# Single replacements in a minibinder against a Rhodobacterales cupin

The target was a cupin domain-containing protein from Rhodobacterales, possibly a single domain of it.

Target sequence: MKFIKSGQAPRDPATGDLYVMGDIGAALLAGAPDTGQLDIYMVDFAAGARNRVHVHKNDQVLIGASGRGIVADATGERVMEPGDVAVIPAGHPHWHGATADSAFSHIAISTPGDEITIVDGDDRGAWGALPEGSDT

Starting binder sequence: SEIEERIKELKEIIKELKKIRIELWKESVKLAEMTKKAEKDGDKELAERLEKMWKRVLKMFKNNNDAHAAAVRMVRELREELKK

In silico complex, binder last:
């Protein structure tokens, strides 16, 4: 049995095109060689940080761990708090991050062999870019 | 004014882009599902063809997001013109 206290896993800055919208970090909680069937991360977002709209080849589950976050798809945004669960099927475009006023962390669970495709526009804010109260 | 009418037309385009985005999302989920089933069944040739189709739908989804972002930017610019 391998036991990891959540506060003791090393956190590294998340890198790559997915993580360019604010301060985002990740810690591997479980993966090879300890398990060949699951990949589990703790992901941390500073207040206002979020990732880009993207798609996974494999199913993904997010579980809120601390603070207050947002999980969004084409139908809207949802606040995610500790203990909340988001099940994101393979092929489902989405983004997630922290609310403007709170940091946020979540567990991410997927399977080995996943592949991420970024599908946001060049403006990175395509979903929800036009404010509701801004017209004539 | 013509500026106000242009803004209205752009908002209708944004509305239609959002509707199309939902359909592209549904297609993406279906093709990803079909690709994984073909892989599980050992039909590597079908899985490869389905994955290529899925990647094309993802590109269509991204292009929809690009068009949406451009339309939003145009609305913002036209609103600034109205302030002059």
């Amino acid at each position: 049995m391998k036991f990891i206290k959540s506060g003791q896993a090393p956190r590294d800055p998340a890198t790559g095109d997915l993580y360019v919208m604010g301060d985002i970090g990740a810690a591997l909680l479980a993966g090879a060689p300890d398990t060949g069937q699951l990949d589990i991360y703790m992901v941390d977002f500073a207040a206002g940080a979020r990732n880009r709209v993207h798609v996974h080849k494999n199913d993904q589950v997010l579980i809120g761990a601390s603070g207050r976050g947002i999980v969004a798809d084409a139908t809207g945004e949802r606040v995610m708090e500790p203990g909340d669960v988001a099940v994101i099927p393979a092929g489902h475009p989405h983004w997630h991050g922290a609310t403007a006023d709170s940091a946020f962390s979540h567990i991410a669970i997927s399977t080995p062999g996943d592949e991420i495709t970024i599908v946001d526009g060049d403006d990175r804010g395509a979903w929800g870019a036009l404010p509701e109260g801004s017209d004539t | 004014s013509e500026i106000e009418e242009r803004i209205k037309e752009l908002k209708e385009i944004i509305k239609e882009l959002k509707k199309i985005r939902i359909e592209l999302w549904k297609e993406s989920v279906k093709l990803a599902e079909m690709t994984k089933k073909a892989e599980k069944d050992g039909d590597k040739e079908l899985a490869e063809r389905l994955e290529k189709m899925w990647k094309r739908v993802l590109k269509m989804f991204k292009n929809n997001n690009d068009a949406h972002a451009a339309a939003v930017r145009m609305v913002r610019e036209l609103r600034e013109e109205l302030k002059k």

All structures were computed, and every effect on binding was predicted from those models, not measured.

## Trial 1: A69L

The replacement A69L, in helix 2 of the binder, weakened predicted binding relative to the starting design, which remained the parent. The alanine had rested against target A126, whereas the leucine variant could not be placed reliably on the target. The site may have too little room for a larger side chain.

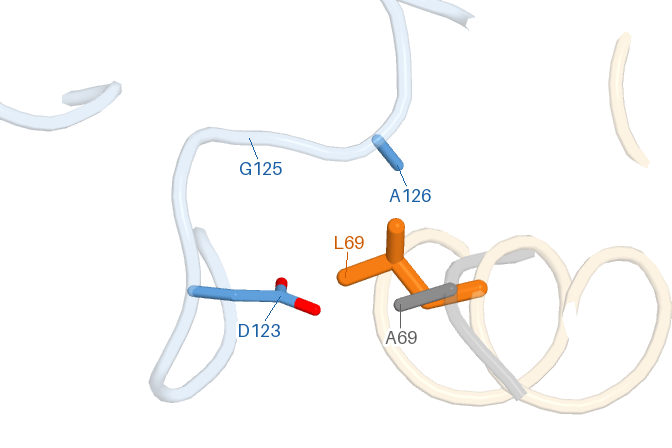
A69L beside target D123, G125 and A126, with the old side chain gray, the new one orange and target residues blue. These views use one predicted model apiece and draw its polar contacts as dashes; only those that persist from model to model count as bonds in the text.

## Trial 2: K11Y

With K11Y in helix 1, the modelled interface deteriorated, and the parent was kept. The lysine had formed a salt bridge with target D135, a charge pairing that tyrosine cannot supply. That loss may have mattered, although the variant's binding mode was too uncertain to confirm it.

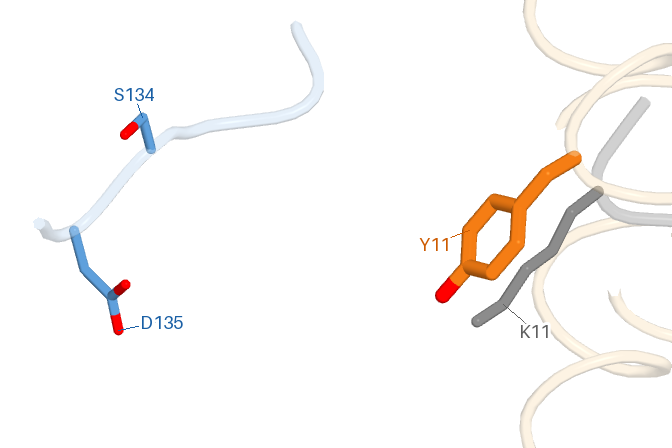
K11Y with target S134 and D135.

## Trial 3: D66N

D66N, in helix 2, strengthened predicted binding and was carried forward. The aspartate had hydrogen-bonded to the backbone of target D122 while sitting close to that residue's negative charge. Asparagine kept the backbone bond, added a hydrogen bond to the D122 side chain and touched target G121. The neutral amide probably helped by exchanging repulsion for hydrogen bonding with little change in shape.

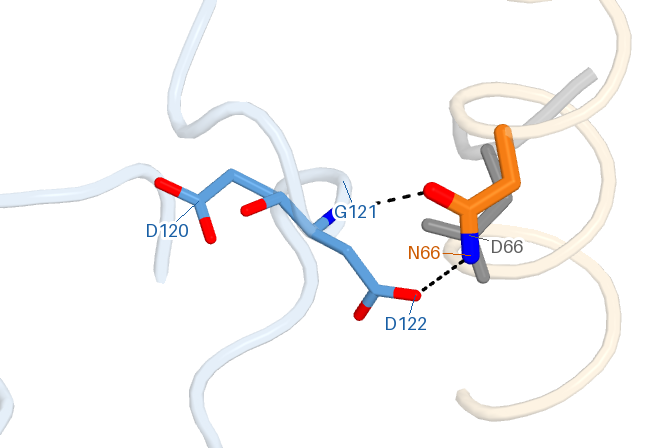
D66N with target D120, G121 and D122.

## Trial 4: A32M

The predicted effect of A32M, in helix 1, was strongly negative, and it was discarded. Alanine had contacted target A90, and methionine also reached target K57 and G91. Binder K36 gained a hydrogen bond to the K57 backbone, but binder E39 lost its salt bridge with K57. The added bulk may have disturbed a close fit against these target loops.

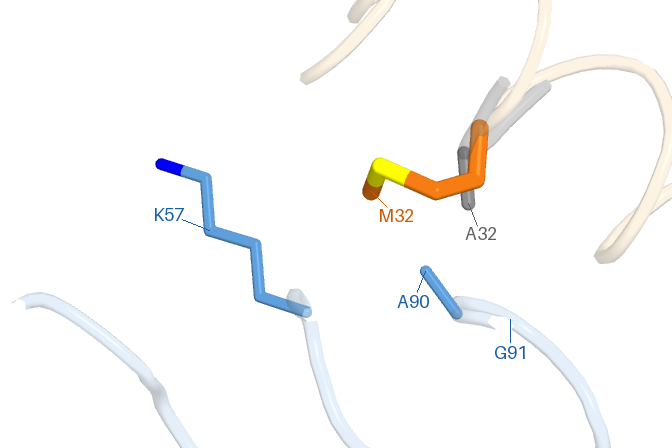
A32M with target K57, A90 and G91.

## Trial 5: L58Q

L58Q, in helix 2, was predicted to diminish binding sharply, so the parent stood. Leucine had lain against target V55, T117 and V119, and no dependable arrangement of the complex emerged with glutamine. A polar amide was probably a poor partner for this largely nonpolar patch.

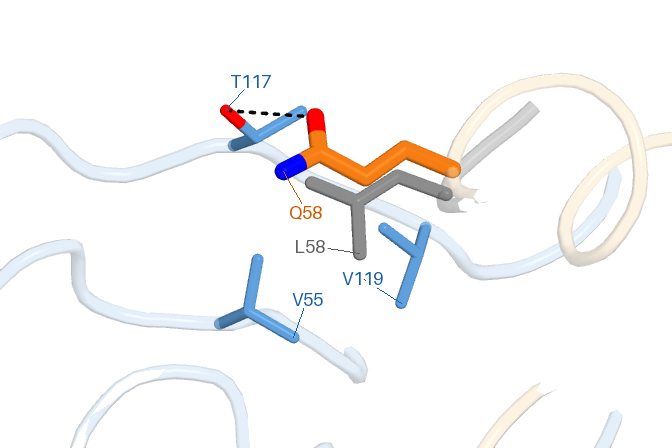
L58Q with target V55, T117 and V119.

## Trial 6: L58I

Predicted binding was much weaker with L58I, and leucine was retained. Its contacts with target V55, T117 and V119 gave way to an uncertain binding mode. Isoleucine matches leucine in size and hydrophobicity but branches closer to the backbone, which suggested that shape mattered here as well as nonpolar character.

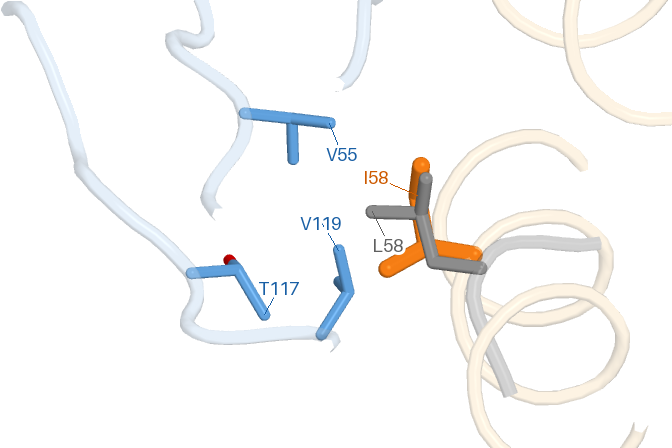
L58I with target V55, T117 and V119.

## Trial 7: W25F

The modelled interface deteriorated with W25F, in helix 1, and the parent was unchanged. Tryptophan had covered target A74, T75, H92 and P93 and hydrogen-bonded to H92. Phenylalanine kept only the packing against H92 and P93, while binder R21 picked up contact with A74. The smaller ring may have covered this surface less well.

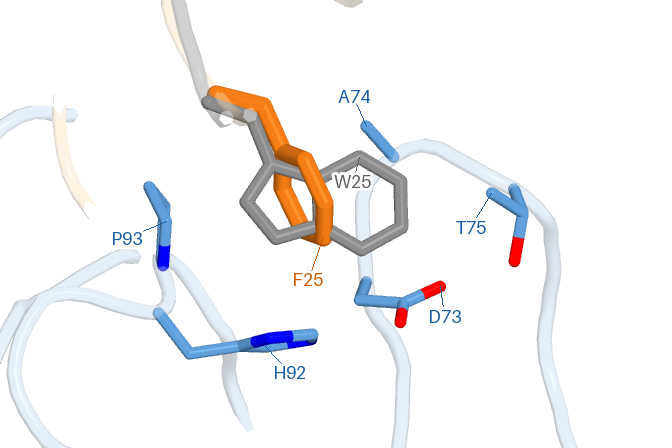
W25F with target D73, A74, T75, H92 and P93.

## Trial 8: V75I

V75I, in helix 2, was predicted to boost binding, and the variant became the parent. Although valine had touched target L130 in the starting model, neither it nor isoleucine made consistent contact with the target in this comparison. The contacts therefore did not explain the gain.

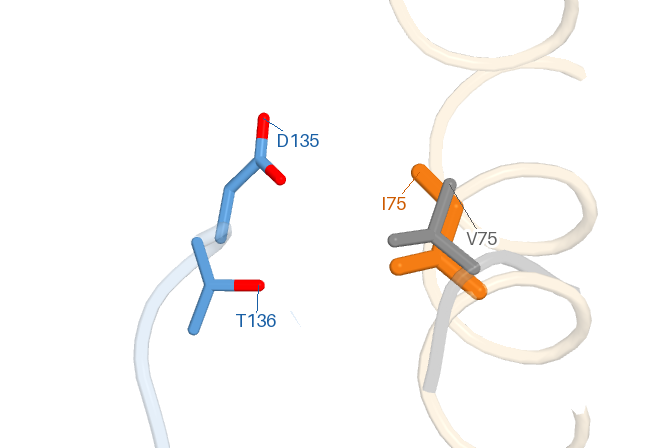
V75I with target D135 and T136.

## Trial 9: A32D

A32D made predicted binding far weaker and was not adopted. Alanine had sat against target A90, whereas the aspartate variant had no trustworthy placement. A charged group is costly to bury against a methyl group. Together with A32M, this suggested that the position favored a small, nonpolar side chain.

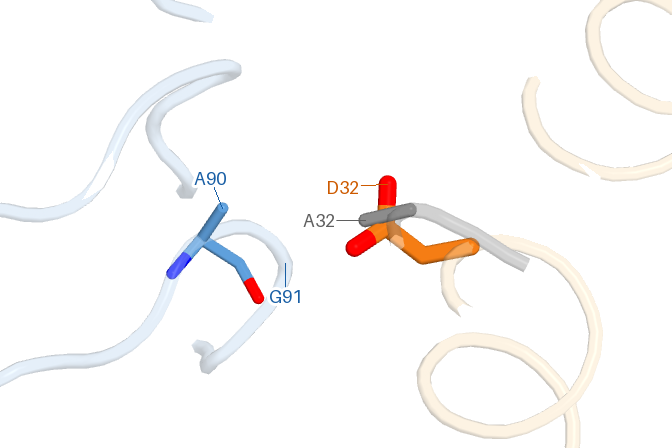
A32D with target A90 and G91.

## Trial 10: L58Y

With L58Y, the modelled interface deteriorated severely, and the parent was kept. The prediction did not settle on a complex, so nothing could be said about what succeeded leucine's contacts with target V55, T117 and V119. The ring may have been too bulky. Polar, differently branched and aromatic side chains had now all fared much worse than leucine.

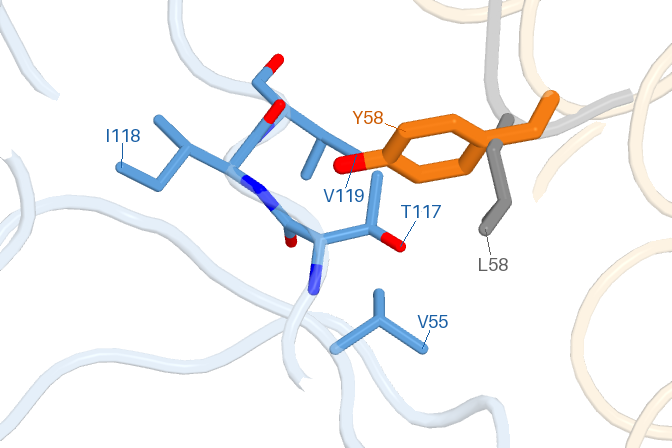
L58Y, with the variant overlaid on the parent's pose, beside target V55, T117, I118 and V119.

## Trial 11: W25Y

W25Y had a large negative predicted effect, and tryptophan stayed. Tyrosine preserved packing against target H92 and P93 and touched target A74, but lost tryptophan's contact with target T75 and its hydrogen bond to H92. As with phenylalanine, a rigid six-membered ring seemed to fit poorly. The contacts did not show why the penalty was larger here.

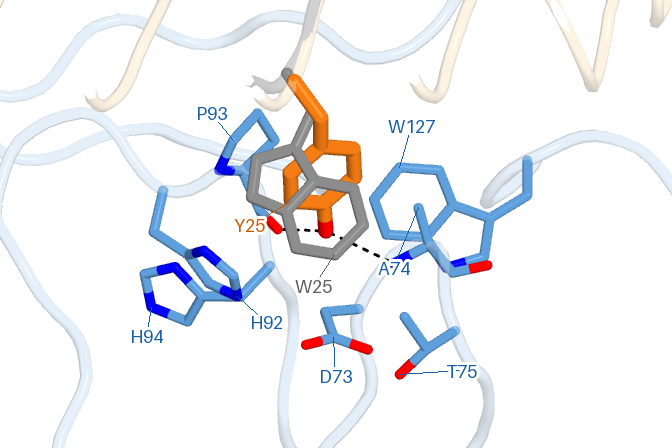
W25Y with target D73, A74, T75, H92, P93, H94 and W127.

## Trial 12: R76I

R76I, in helix 2, was predicted to diminish binding and was dropped. Arginine had leaned on target L130, which the shorter isoleucine only grazed, so reach may have counted for more than hydrophobicity. Elsewhere, binder K36 exchanged its salt bridge with target D59 for contact with target K57 and a hydrogen bond to target N58.

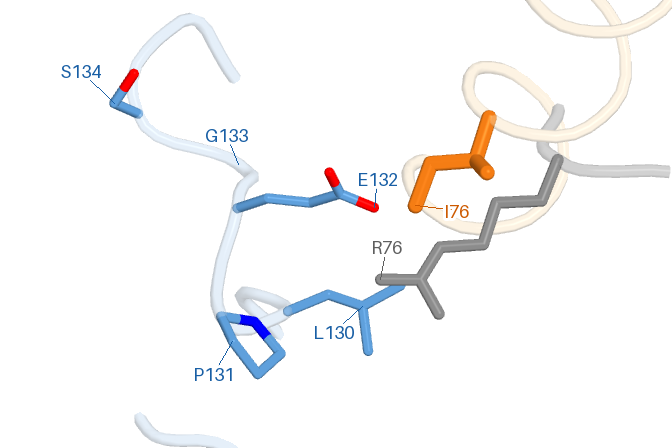
R76I with target L130, P131, E132, G133 and S134.

## Trial 13: N66D

Predicted binding was weaker after the reversion N66D, so asparagine was retained. Aspartate kept the hydrogen bond to the backbone of target D122 but lost contact with target G121 and again placed like charges together. Binder R73 also lost its salt bridge with target D123. The result supported the inference that this acidic loop disfavored a negative charge at position 66.

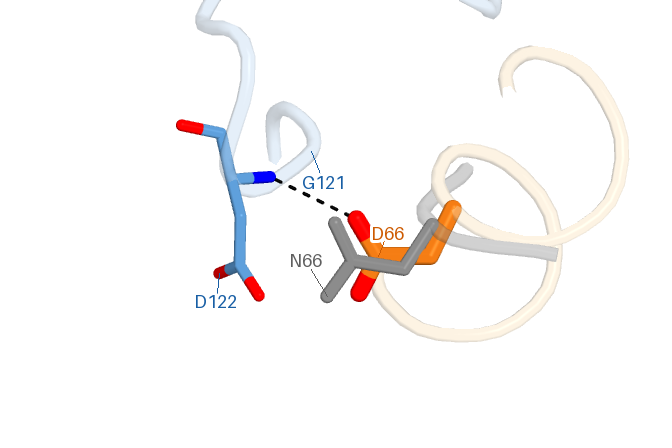
N66D with target G121 and D122.

## Trial 14: R21T

The predicted effect of R21T, in helix 1, was negative, and the parent stood. Arginine had lain against target W127 and hydrogen-bonded to its backbone. Threonine did neither and only brushed target A74, probably because it was too short to span the gap.

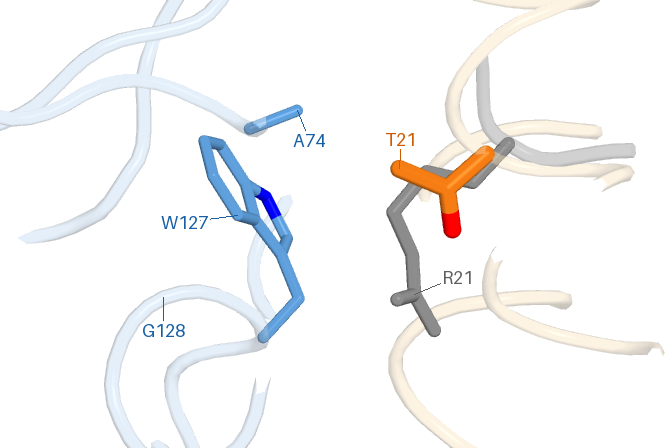
R21T with target A74, W127 and G128.

## Trial 15: W25M

The modelled interface improved with W25M, which joined D66N and V75I in the parent. Methionine gave up tryptophan's contact with target T75 and hydrogen bond to target H92, but fitted against target D73, A74, H92 and P93. Binder I22 took up contact with T75, while binder K36 lost its salt bridge with target D59 and binder W54 its contact with target V55.

The H92 hydrogen bond was thus dispensable, and its loss alone could not account for the phenylalanine and tyrosine results. A flexible nonpolar chain may have followed this surface better than any of the rings.

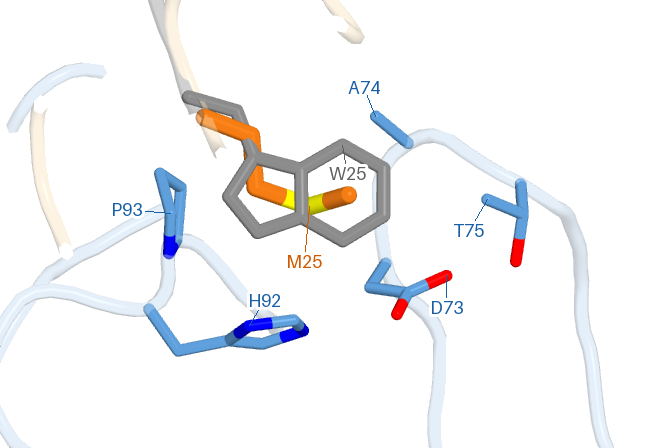
W25M with target D73, A74, T75, H92 and P93.

## Trial 16: T35V

T35V, in helix 1, left predicted binding essentially unchanged and was not carried forward. Threonine had no persistent target contact, and the similarly sized valine made only glancing contact with target K57. The position appeared too peripheral for the exchange of a hydroxyl for a methyl group to matter.

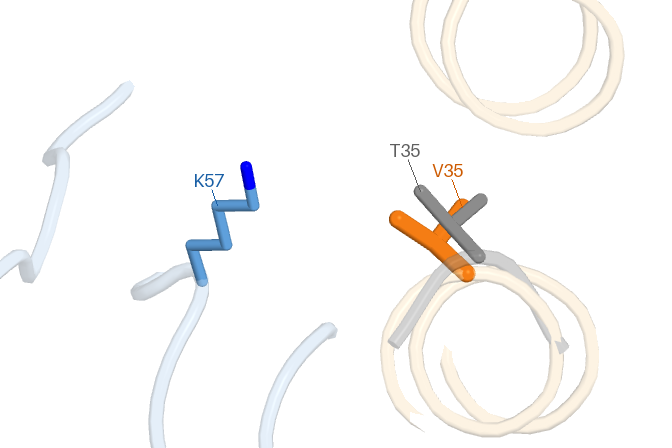
T35V with target K57.

## Trial 17: V29F

V29F, in helix 1, weakened predicted binding and was set aside. Valine had contacted target H92, whereas phenylalanine lay against target P89, with a hydrogen bond between its backbone and that of target G91. Binder W54 regained contact with target V55, but binder I22 lost target A74 and T75. The larger side chain may have shifted how the helix sat.

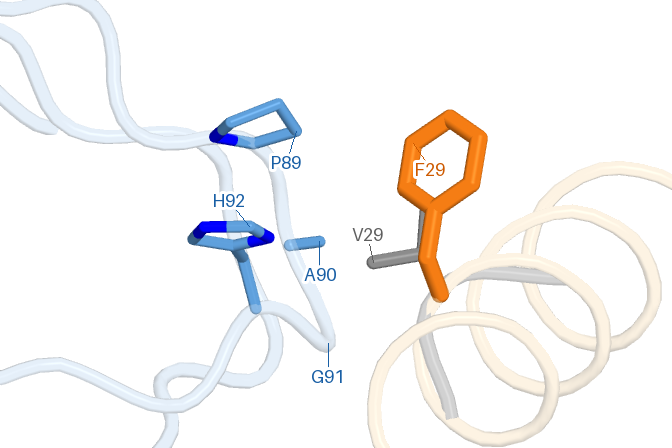
V29F with target P89, A90, G91 and H92.

## The final design

The best design carried W25M, D66N and V75I. Its predicted binding was much stronger than that of the starting design, and its interface was modelled with confidence.

Final binder sequence: SEIEERIKELKEIIKELKKIRIELMKESVKLAEMTKKAEKDGDKELAERLEKMWKRVLKMFKNNNNAHAAAVRMIRELREELKK

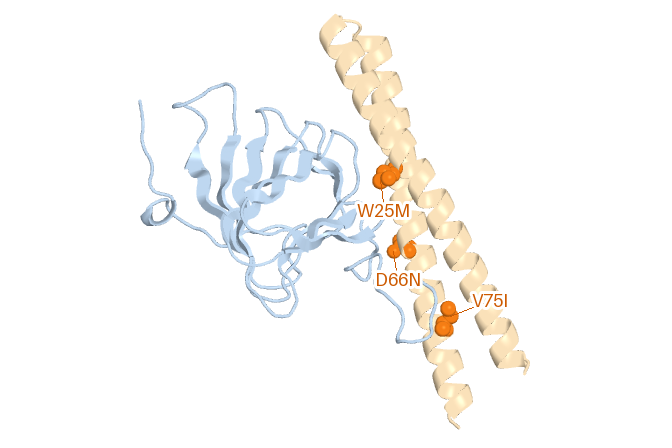
The final complex, with the target pale blue, the binder pale orange and side chains that differ from the start as orange spheres.

## What the predictions favored for this target

The predictions favored a closely fitted nonpolar center. Binder L58 needed its particular shape against target V55, T117 and V119, with glutamine, isoleucine and tyrosine all strongly disfavored. On helix 1, flexible methionine suited position 25, against target D73, A74, H92 and P93, better than aromatic rings did. Small side chains were preferred at binder A32, V29 and A69, where bulk should be avoided, as should a negative charge at position 32.

Around this center, the models favored a neutral amide over an acid at binder position 66, facing target D122, and long arginines at positions 21 and 76, reaching target W127 and L130. Lysine was preferred to tyrosine at position 11, although its salt bridge was absent from the final model. Isoleucine was favored at position 75 for reasons the contacts did not reveal.

Other binder positions supported the final interface but were not varied. W54 contacted target K57 and G91, F61 contacted target P93, V119 and W127, and S28 and N65 hydrogen-bonded to the target backbone. Binder K55, K62 and R73 paired with target E115, D122 and D123, respectively, and binder E39 with target K57, consistent with a preference for complementary charges around the nonpolar center.